A binder for this site on a bacterial cytidine and deoxycytidylate deaminase family protein has to cover two kinds of surface at once. One is a stretch of nonpolar side chains and exposed backbone along a loop and strand, and the other is a polar rim carrying both positive and negative charges. The problem is to bury the first without leaving the polar groups of either protein short of partners.

The target sequence is: MSSPNHESSMRHAIEVAKANPRHPFGAVIVSSASEVIVAEGVNRSSKNPTLHAEIDVINNYAASGGTDWHRLTLYTTAEPCPMCMSAILWSGVKSIVYGTSIPTLVRLGWDQIDIRATEVAAKSHQTSCEVIPGVLVSECDALFRKTADAGVGTSIESSRTRSQ

The starting binder is: SDDDATDEENKAMIEKLMPELEELMRQVGADPKNKDRLEERKRKLPAKTFKKELRFMIKALEINKRLNLPNAPNALGKMIDEAEERDRERQ

The predicted pose of the binder on its target:
């Protein structure tokens, strides 16, 4: 399989993310063989604090009646947190591709659980999922810098610091 | 509930969804011969199954149209190809 469509598909995840610029976490699911985009998702944490873009896109694909999870690639603008990476593993998608890394998100001021997607994937005993990092990193990083510069973002540091 | 729909309700929904899909096909420039392929699937499949396939294809086409994807004209044909492949794998 050629890899050039990872950039094309990541651009679509970036476009989806721009619809929610305050939380620019965007994801698409692509049928790996046909390269058709079959679902999209965004951060919806205002409705449900666990509805990250990866959870949203998985839910939307399932609700659409999608099958053949093992033939799918999930593209996401940011490295999945441990919750999302676990959900991805349970979903059985063939691969995930991400842009901005967790260390970069932390540096930019975004709250994260500091466990890398590959660490979570390595603990799966029965399911494998290819983790492809760093696709369109500059474009994805720019999403998270613009939100941080505008003073918009989710940070538990100030809350935890003050409430503790 | 959609899962509780009768065969008559599934068939009625199919009659509503087919024109919707045909309009999306026109909007994205899909091959009109895909309609013949869908009619064959309609005859072959239980109504509940075909209704679910139609809804999936409509949702996927809407995404590909909205994103203005260069591959949007081919998306429906590729989804039908995949559905036919799944059928062969179950045999």
């Amino acid at each position: 399989m050629s890899s050039p469509n990872h950039e094309s598909s990541m651009r679509h995840a970036i476009e989806v993310a721009k619809a929610n610029p305050r939380h620019p976490f965007g994801a698409v699911i692509v049928s790996s063989a046909s390269e058709v985009i079959v679902a999209e998702g965004v951060n919806r944490s205002s409705k449900n604090p666990t509805l990250h873009a990866e959870i949203d896109v998985i839910n939307n694909y399932a609700a659409s009646g999608g099958t053949d999870w093992h033939r799918l690639t999930l593209y996401t603008t940011a490295e999945p947190c441990p919750m999302c990476m676990s959900a991805i593993l349970w979903s059985g998608v063939k691969s995930i591709v991400y842009g901005t890394s967790i260390p970069t998100l932390v540096r930019l001021g975004w709250d994260q659980i500091d466990i890398r997607a590959t660490e979570v994937a390595a603990k799966s005993h029965q399911t494998s999922c290819e983790v492809i990092p760093g696709v369109l990193v500059s474009e994805c990083d720019a999403l998270f810098r613009k939100t941080a510069d505008a003073g918009v973002g989710t940070s538990i540091e100030s809350s935890r610091t003050r409430s503790q | 509930s959609d899962d509780d729909a009768t065969d008559e309700e599934n068939k009625a929904m199919i009659e509503k969804l087919m024109p919707e899909l045909e309009e999306l096909m026109r909007q994205v420039g899909a091959d009109p011969k895909n309609k013949d392929r869908l009619e064959e699937r309609k005859r072959k499949l239980p109504a509940k199954t075909f209704k679910k396939e139609l809804r999936f294809m409509i949702k996927a086409l809407e995404i590909n149209k909205r994103l203005n994807l260069p591959n949007a004209p081919n998306a429906l044909g590729k989804m039908i190809d995949e559905a036919e492949e799944r059928d062969r794998e179950r045999q």

The binder meets the target mainly through its third and fourth helices. Helix 3 runs along target I37 to E40 and places F56 near target Y61, while helix 4 crosses target V36 and reaches the charged pair D68 and R71. All structures here are computed, as is every judgment that a substitution strengthens, weakens or preserves binding, and none is measured. Each design is compared with its parent, the best design up to that point.

## Design 1: T6S and R86I

The predicted change in binding for T6S and R86I is an increase. Binder position 6 lies in a loop and has no lasting contact with the target as either residue. In helix 4, R86 lies against target D68 and forms a salt bridge with it, whereas I86 rests against both D68 and R71.

The charges find new partners: binder R90 now pairs with target D68, and binder E82 with target R71, although binder K78 and E82 lose their hydrogen bonds to target S34. Isoleucine plausibly covers the hydrocarbon portions of the charged side chains while its neighbors supply the countercharges. The two substitutions are not separated, and both pass into the new parent.

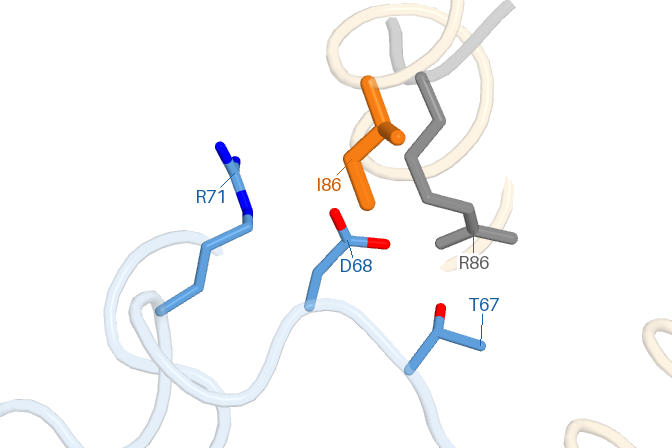
R86I is shown beside target T67, D68 and R71, with the old side chain in gray, the new one in orange and the target residues in blue. Only one of the repeated predictions is pictured each time, with dashes for its possible hydrogen bonds; the description keeps to bonds found in a majority of the models.

## Design 2: R26K and L69P

Following R26K and L69P, the modelled complex shows improved binding. Binder position 26, in helix 1, stays clear of the target. L69, at the start of helix 4, touches target H12 and I37, while P69 keeps only H12. Nearby, binder L67 gains contact with target E15, V16 and I37.

Proline restricts the backbone and is often comfortable at the beginning of a helix, so it may help seat L67 more fully, though R26K could also contribute. Both substitutions are carried forward.

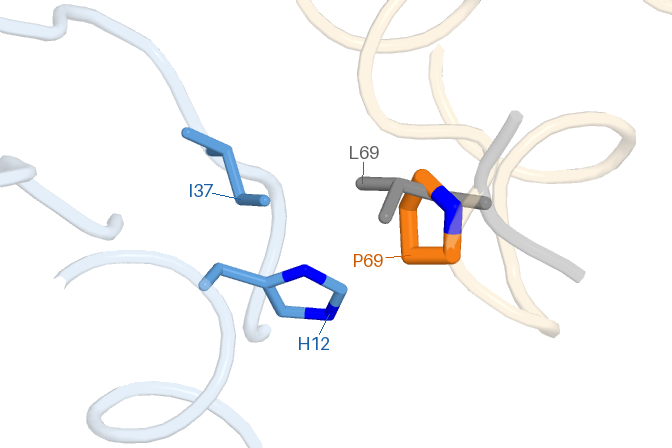
L69P is shown with target H12 and I37.

## Design 3: K52V and I63M

For K52V and I63M, the predicted consequence is that binding worsens. In binder helix 3, K52 grazes target S64, and V52 instead grazes G65. I63 lies across target I37, A39 and E40, whereas M63 exchanges I37 for V38. Binder K59 also leaves target S64.

Methionine is nonpolar but more flexible than the branched isoleucine, and it may fit this stretch less snugly. The loss cannot be assigned to it alone, and the parent is retained.

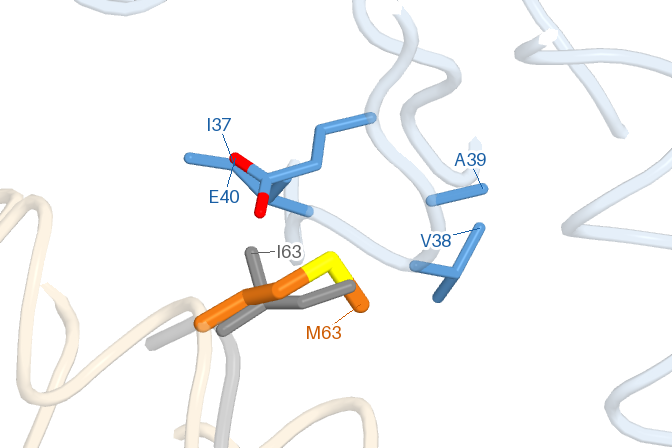
I63M is shown with target I37, V38, A39 and E40.

## Design 4: I63K and E82D

With I63K and E82D, the computed change in binding is a large decrease. Binder K63 also trades target I37 for V38, and it forms no salt bridge with the adjacent E40. In helix 4, D82 preserves the hydrogen bond to target S31 and the salt bridge to R71, but no longer lies against the arginine side chain. Binder E85 loses its own salt bridge to R71.

An uncompensated charge on a largely nonpolar surface and an acid with shorter reach could each be costly. Neither substitution is kept.

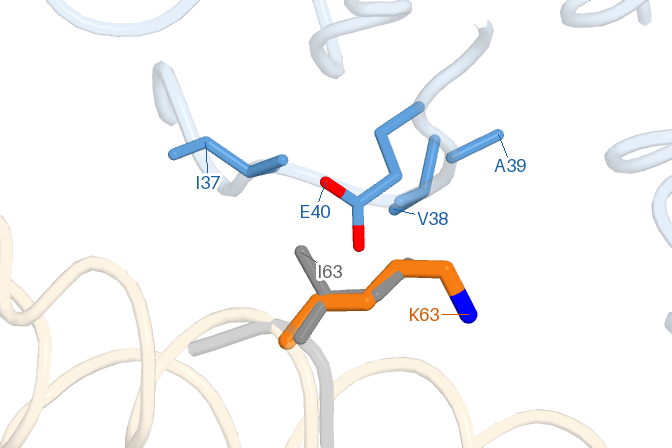
I63K is shown with target I37, V38, A39 and E40.

## Design 5: A60N and A75V

After A60N and A75V, the complex shows essentially unchanged predicted binding. Binder position 60, in helix 3, still touches target V38, and position 75, in helix 4, still touches V36. Elsewhere, binder N64 settles against target I37, N68 meets target H12, and L67 makes a backbone hydrogen bond to H12. Binder I63 loses target A39 and E40, and binder N71 loses a hydrogen bond to the backbone of target E35.

Both alanine sites seem to accept modest enlargement, with gains and losses roughly cancelling. The parent stands.

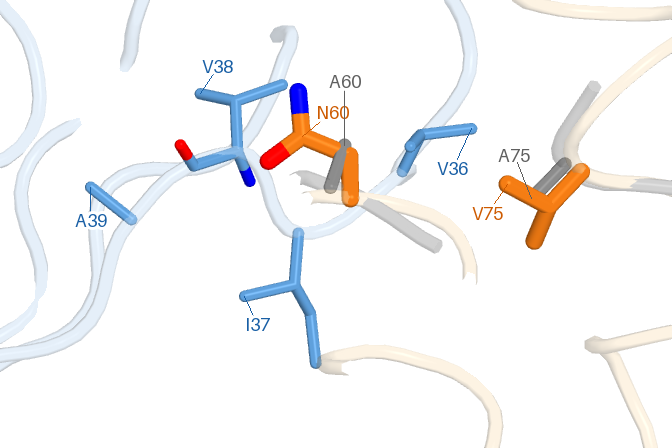
A60N and A75V are shown with target V36, I37, V38 and A39.

## Design 6: I63E and E89Q

It is I63E and E89Q that are examined here, and predicted binding worsens. Binder E63 touches target A39 and hydrogen bonds to its backbone, but gives up I37 and brings a negative charge close to target E40. In helix 4, Q89 replaces a salt bridge to target R71 with a neutral hydrogen bond. That arginine also loses its salt bridge with binder E85 and its close packing with E82.

The new hydrogen bonds apparently do not repay the repulsion, lost nonpolar contact and weaker charge pairing. Both substitutions are discarded.

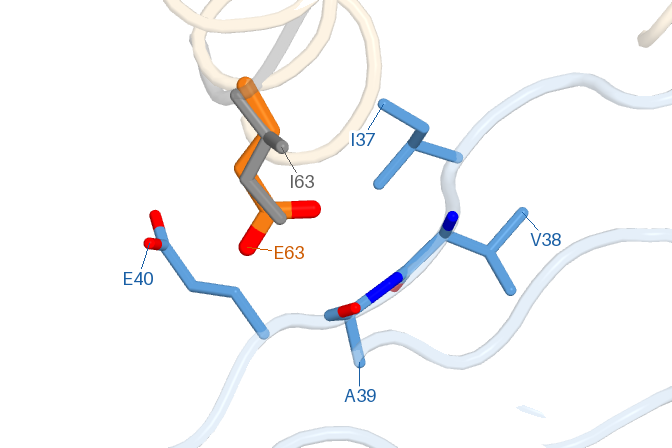
I63E is shown with target I37, V38, A39 and E40.

## Design 7: F56Y and M79F

The predicted effect of F56Y and M79F is a large decrease in binding. Binder Y56 keeps the contacts of phenylalanine with target V38, Y61, S64 and G66, and adds a hydrogen bond between its backbone and that of S64. In helix 4, M79 touches target V36, while F79 reaches V38 as well.

These contacts do not explain the loss. A poorly accommodated hydroxyl or a rigid ring in place of a pliable methionine might be responsible, but this design cannot distinguish them. The parent is unchanged.

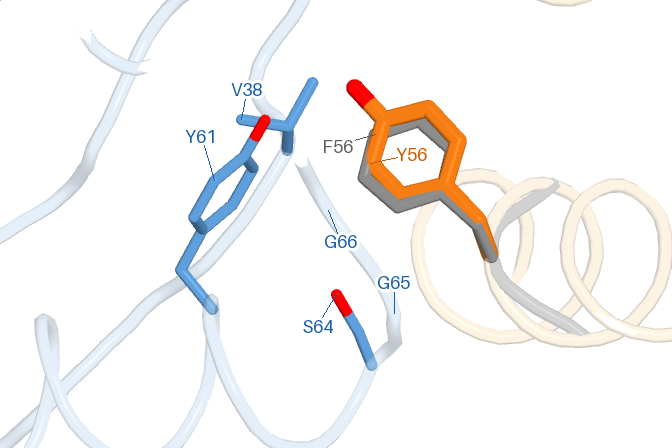
F56Y is shown with target V38, Y61, S64, G65 and G66.

## Design 8: K52R and A60P

Following K52R and A60P, the complex is predicted to bind far more weakly. Binder R52 loses the glancing contact of lysine with target S64. P60 still touches target V38, but binder L67, two turns along, withdraws from target E15 and I37.

Proline lacks the amide hydrogen needed within a helix. Unlike position 69, position 60 is well inside one, so distortion of helix 3 is a reasonable, though unproven, explanation. Neither substitution is kept.

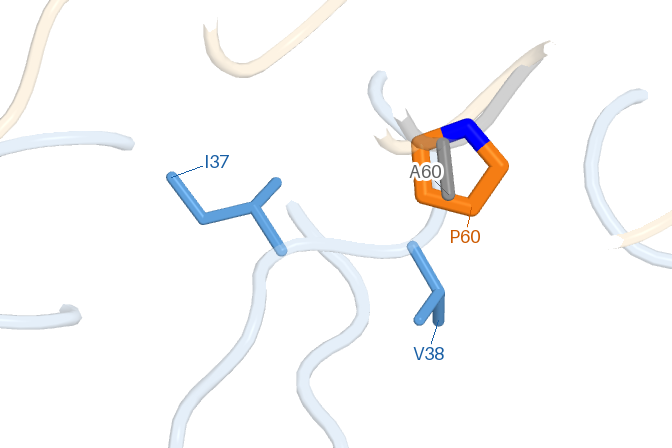
A60P is shown with target I37 and V38.

## Design 9: K78A

For K78A, binding is predicted to hold. The lysine in binder helix 4 lies against target S34 and V36, and alanine retains only S34. Binder E82 also loses its packing against target R71. Because this substitution is made alone, it indicates that neither the length nor the charge of K78 contributes much. With no gain, the parent is retained.

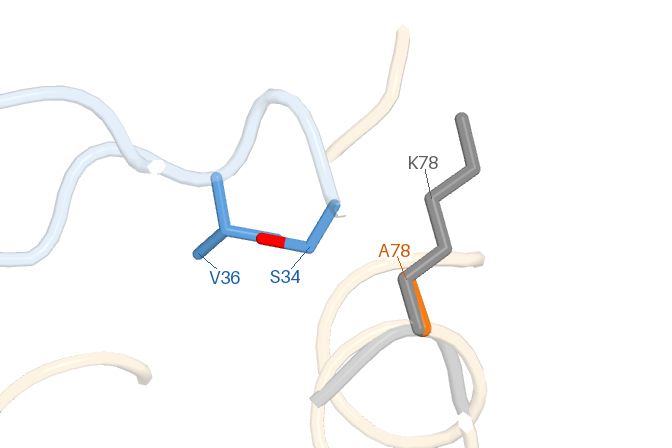
K78A is shown with target S34 and V36.

## Design 10: F56E and K78R

The modelled change in binding for F56E and K78R is a large decrease. Binder E56 hydrogen bonds to target Y61 and, backbone to backbone, to S64, but all the packing of the phenyl ring disappears. R78 leaves target V36, hydrogen bonds to the backbone of S34 and forms a salt bridge with E35. Binder E82 shifts from target R71 to A33, losing its salt bridge, and L67 leaves target I37.

The likeliest cost is the exchange of a buried ring for a carboxylate that prefers water, although R78 may share in the disturbance. Both are dropped.

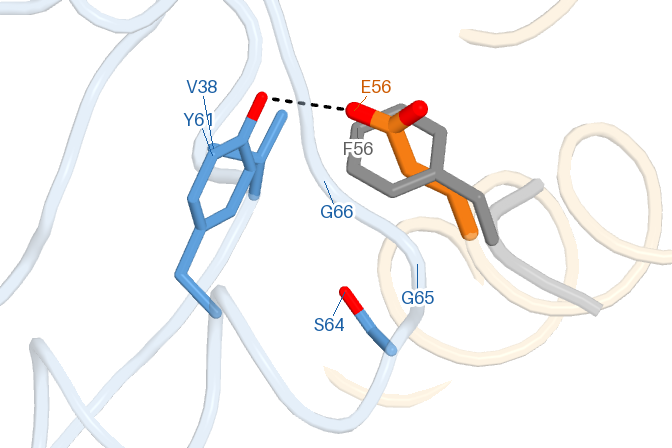
F56E is shown with target V38, Y61, S64, G65 and G66.

## Design 11: A60L and N64V

With A60L and N64V, the complex shows severely impaired predicted binding. Binder L60 touches target V36 rather than V38, which binder M79 now contacts. N64, in helix 3, hydrogen bonds to the backbone of target I37, whereas V64 merely brushes that residue. Binder L67 loses target E15, and E82 packs less closely with target R71.

Valine has no polar side chain to offer the exposed backbone, and leucine may exceed the space that admits asparagine at position 60. Either could account for the result, and the parent stands.

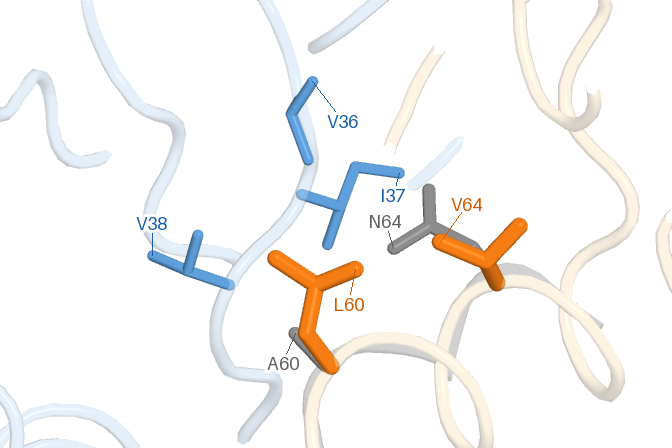
A60L and N64V are shown with target V36, I37 and V38.

## Design 12: N68D

The computed consequence of N68D is that binding improves. In the loop between binder helices 3 and 4, N68 has no persistent target contact, but D68 rests against target H12. Binder L67 gains a backbone hydrogen bond to H12, and N64 packs against target I37. Binder K59 releases target S64, and N71 loses its hydrogen bond to the backbone of target E35.

Similar contacts appear in design 5 without benefit, so the carboxylate itself may matter, perhaps by favoring this loop shape or attracting a partly protonated histidine. The gain belongs to N68D alone, and this design becomes the parent.

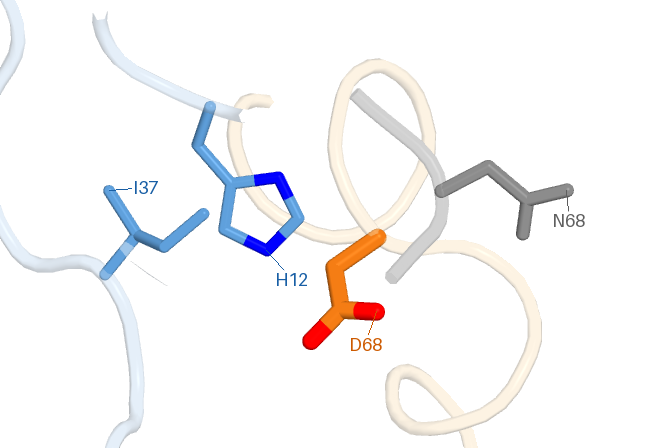
N68D is shown with target H12 and I37.

## Design 13: K78H

The predicted change in binding for K78H is negligible. Histidine lies against target S34 and V36 just as the binder's lysine does. Together with K78A, this suggests a position that is tolerant of different shapes and needs no positive charge. The parent keeps K78.

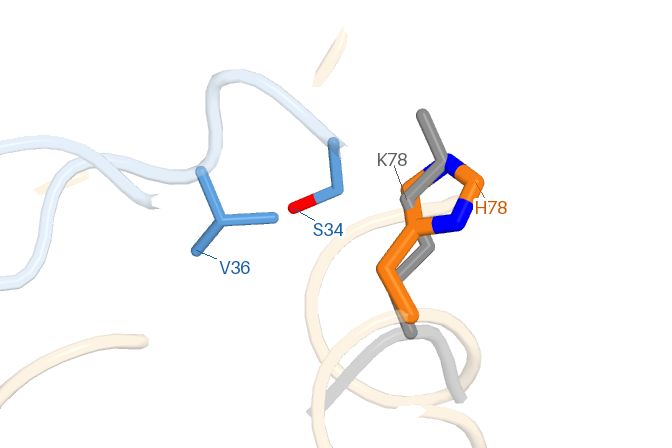
K78H is shown with target S34 and V36.

## Design 14: K52N

Following K52N, the modelled complex binds about as well as the parent. Binder N52, like lysine, only skims target S64. The position appears peripheral, which suggests, without proving it, that the losses in designs 3 and 8 arise mainly at positions 63 and 60. K52N is not carried forward.

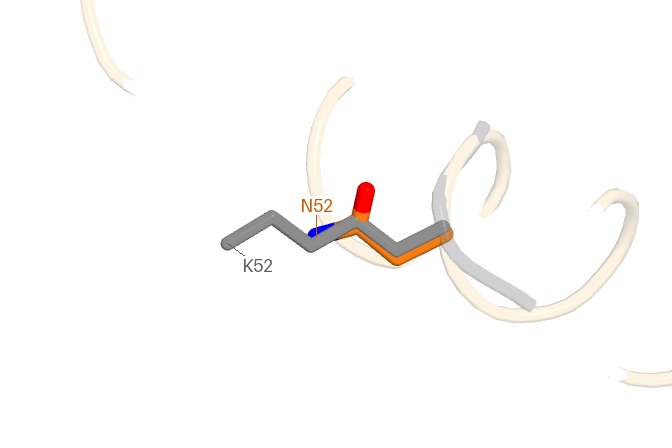
K52N is shown with no target residue near enough to be drawn.

## Design 15: F56Y and E85A

For F56Y and E85A, predicted binding holds. Binder Y56 again preserves the ring contacts with target V38, Y61, S64 and G66. In helix 4, A85 gives up the salt bridge to target R71, which may be dispensable because binder E82 and E89 also serve that arginine.

Tyrosine thus seems acceptable at position 56, making M79F the more probable cause of the loss in design 7, although the parents differ and M79F is never tested alone. Neither substitution is adopted.

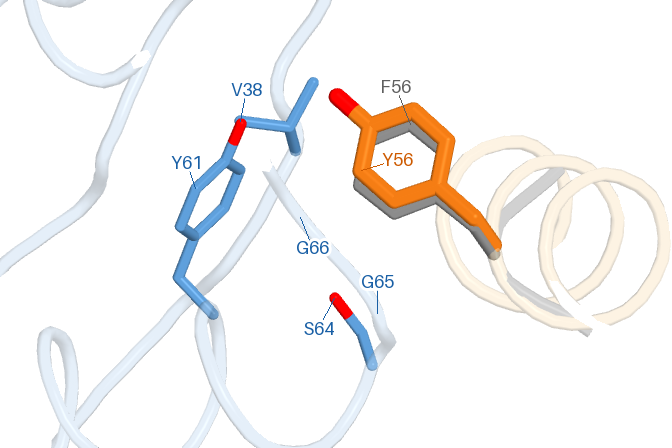
F56Y is shown with target V38, Y61, S64, G65 and G66.

## Design 16: I86V

With I86V, the computed binding is about the same. Valine is smaller than isoleucine by a methylene group, yet still meets target D68 and R71. Either branched nonpolar side chain appears sufficient at this binder position, and the parent keeps I86.

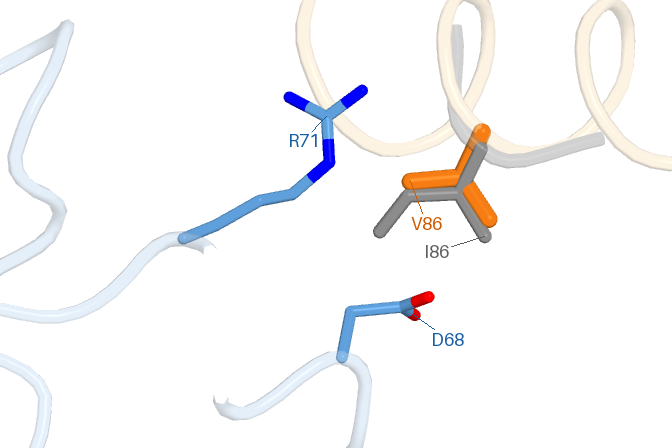
I86V is shown with target D68 and R71.

## Design 17: I63E and K78Y

After I63E and K78Y, predicted binding is far worse. In the parent, binder I63 covers target I37 and A39, and K78 lies against S34 and V36. The variant yields no reliable binding orientation, so its contacts cannot be described.

Glutamate at position 63 has already accompanied a loss and would again face target E40, but the bulky tyrosine may add to the cost. The parent is retained.

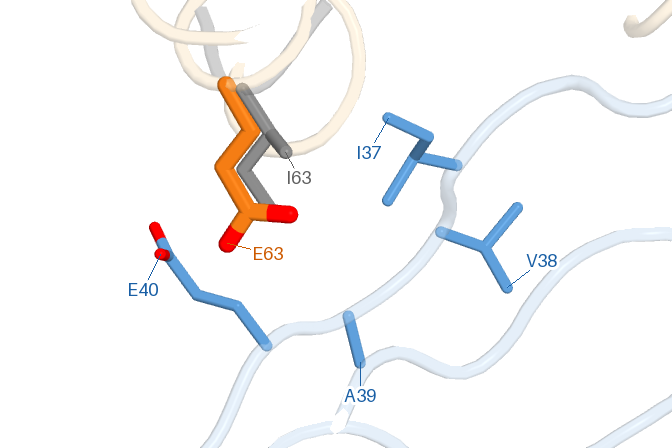
I63E is shown with target I37, V38, A39 and E40, the variant being superimposed on the pose of the earlier design.

## What the predictions favor

The best design overall is design 12, which carries T6S, R26K, N68D, L69P and R86I. It is predicted to bind far better than the starting binder, and its interface is modelled with confidence.

Its sequence is: SDDDASDEENKAMIEKLMPELEELMKQVGADPKNKDRLEERKRKLPAKTFKKELRFMIKALEINKRLDPPNAPNALGKMIDEAEEIDRERQ

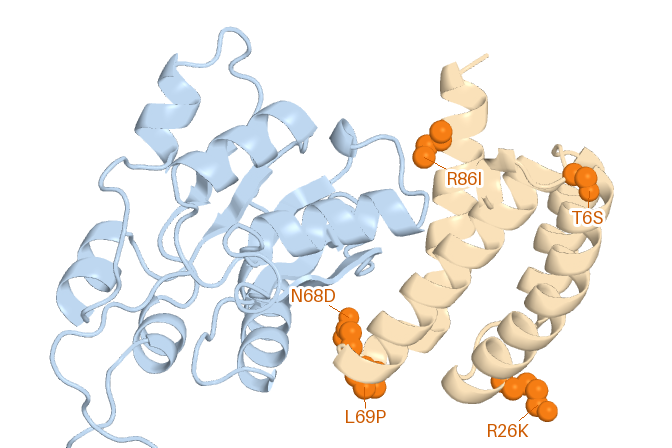
The complete final complex is shown with the target in pale blue, the binder in pale orange and the side chains that differ from the start as orange spheres.

Along the target's nonpolar stretch, the predictions favor an aromatic ring at binder position 56 against target V38 and Y61, isoleucine at 63 over I37 and A39, and asparagine at 64 to meet the I37 backbone. They favor small to modest side chains at 60 and 75 and the flexible M79 over target V36. At the target's first helix, the preferred arrangement is binder L67 against E15 and V16, followed by aspartate at 68 beside H12 and proline at 69.

On the polar rim, the favored design pairs binder R66 with target E40, E82 and E89 with target R71, and R90 with target D68, with a branched nonpolar residue at 86 lying against both D68 and R71. Binder positions 52, 78 and 85 allow some variation.

The predictions argue against charge at 56 or 63, proline within helix 3, bulky residues at 60 or 79, and loss of the amide at 64, with the caution that each comes from a design with two substitutions. Throughout, they favor well-fitted nonpolar contact with suitable partners for the surrounding polar groups, and an added hydrogen bond or salt bridge does not appear to make up for losing that fit.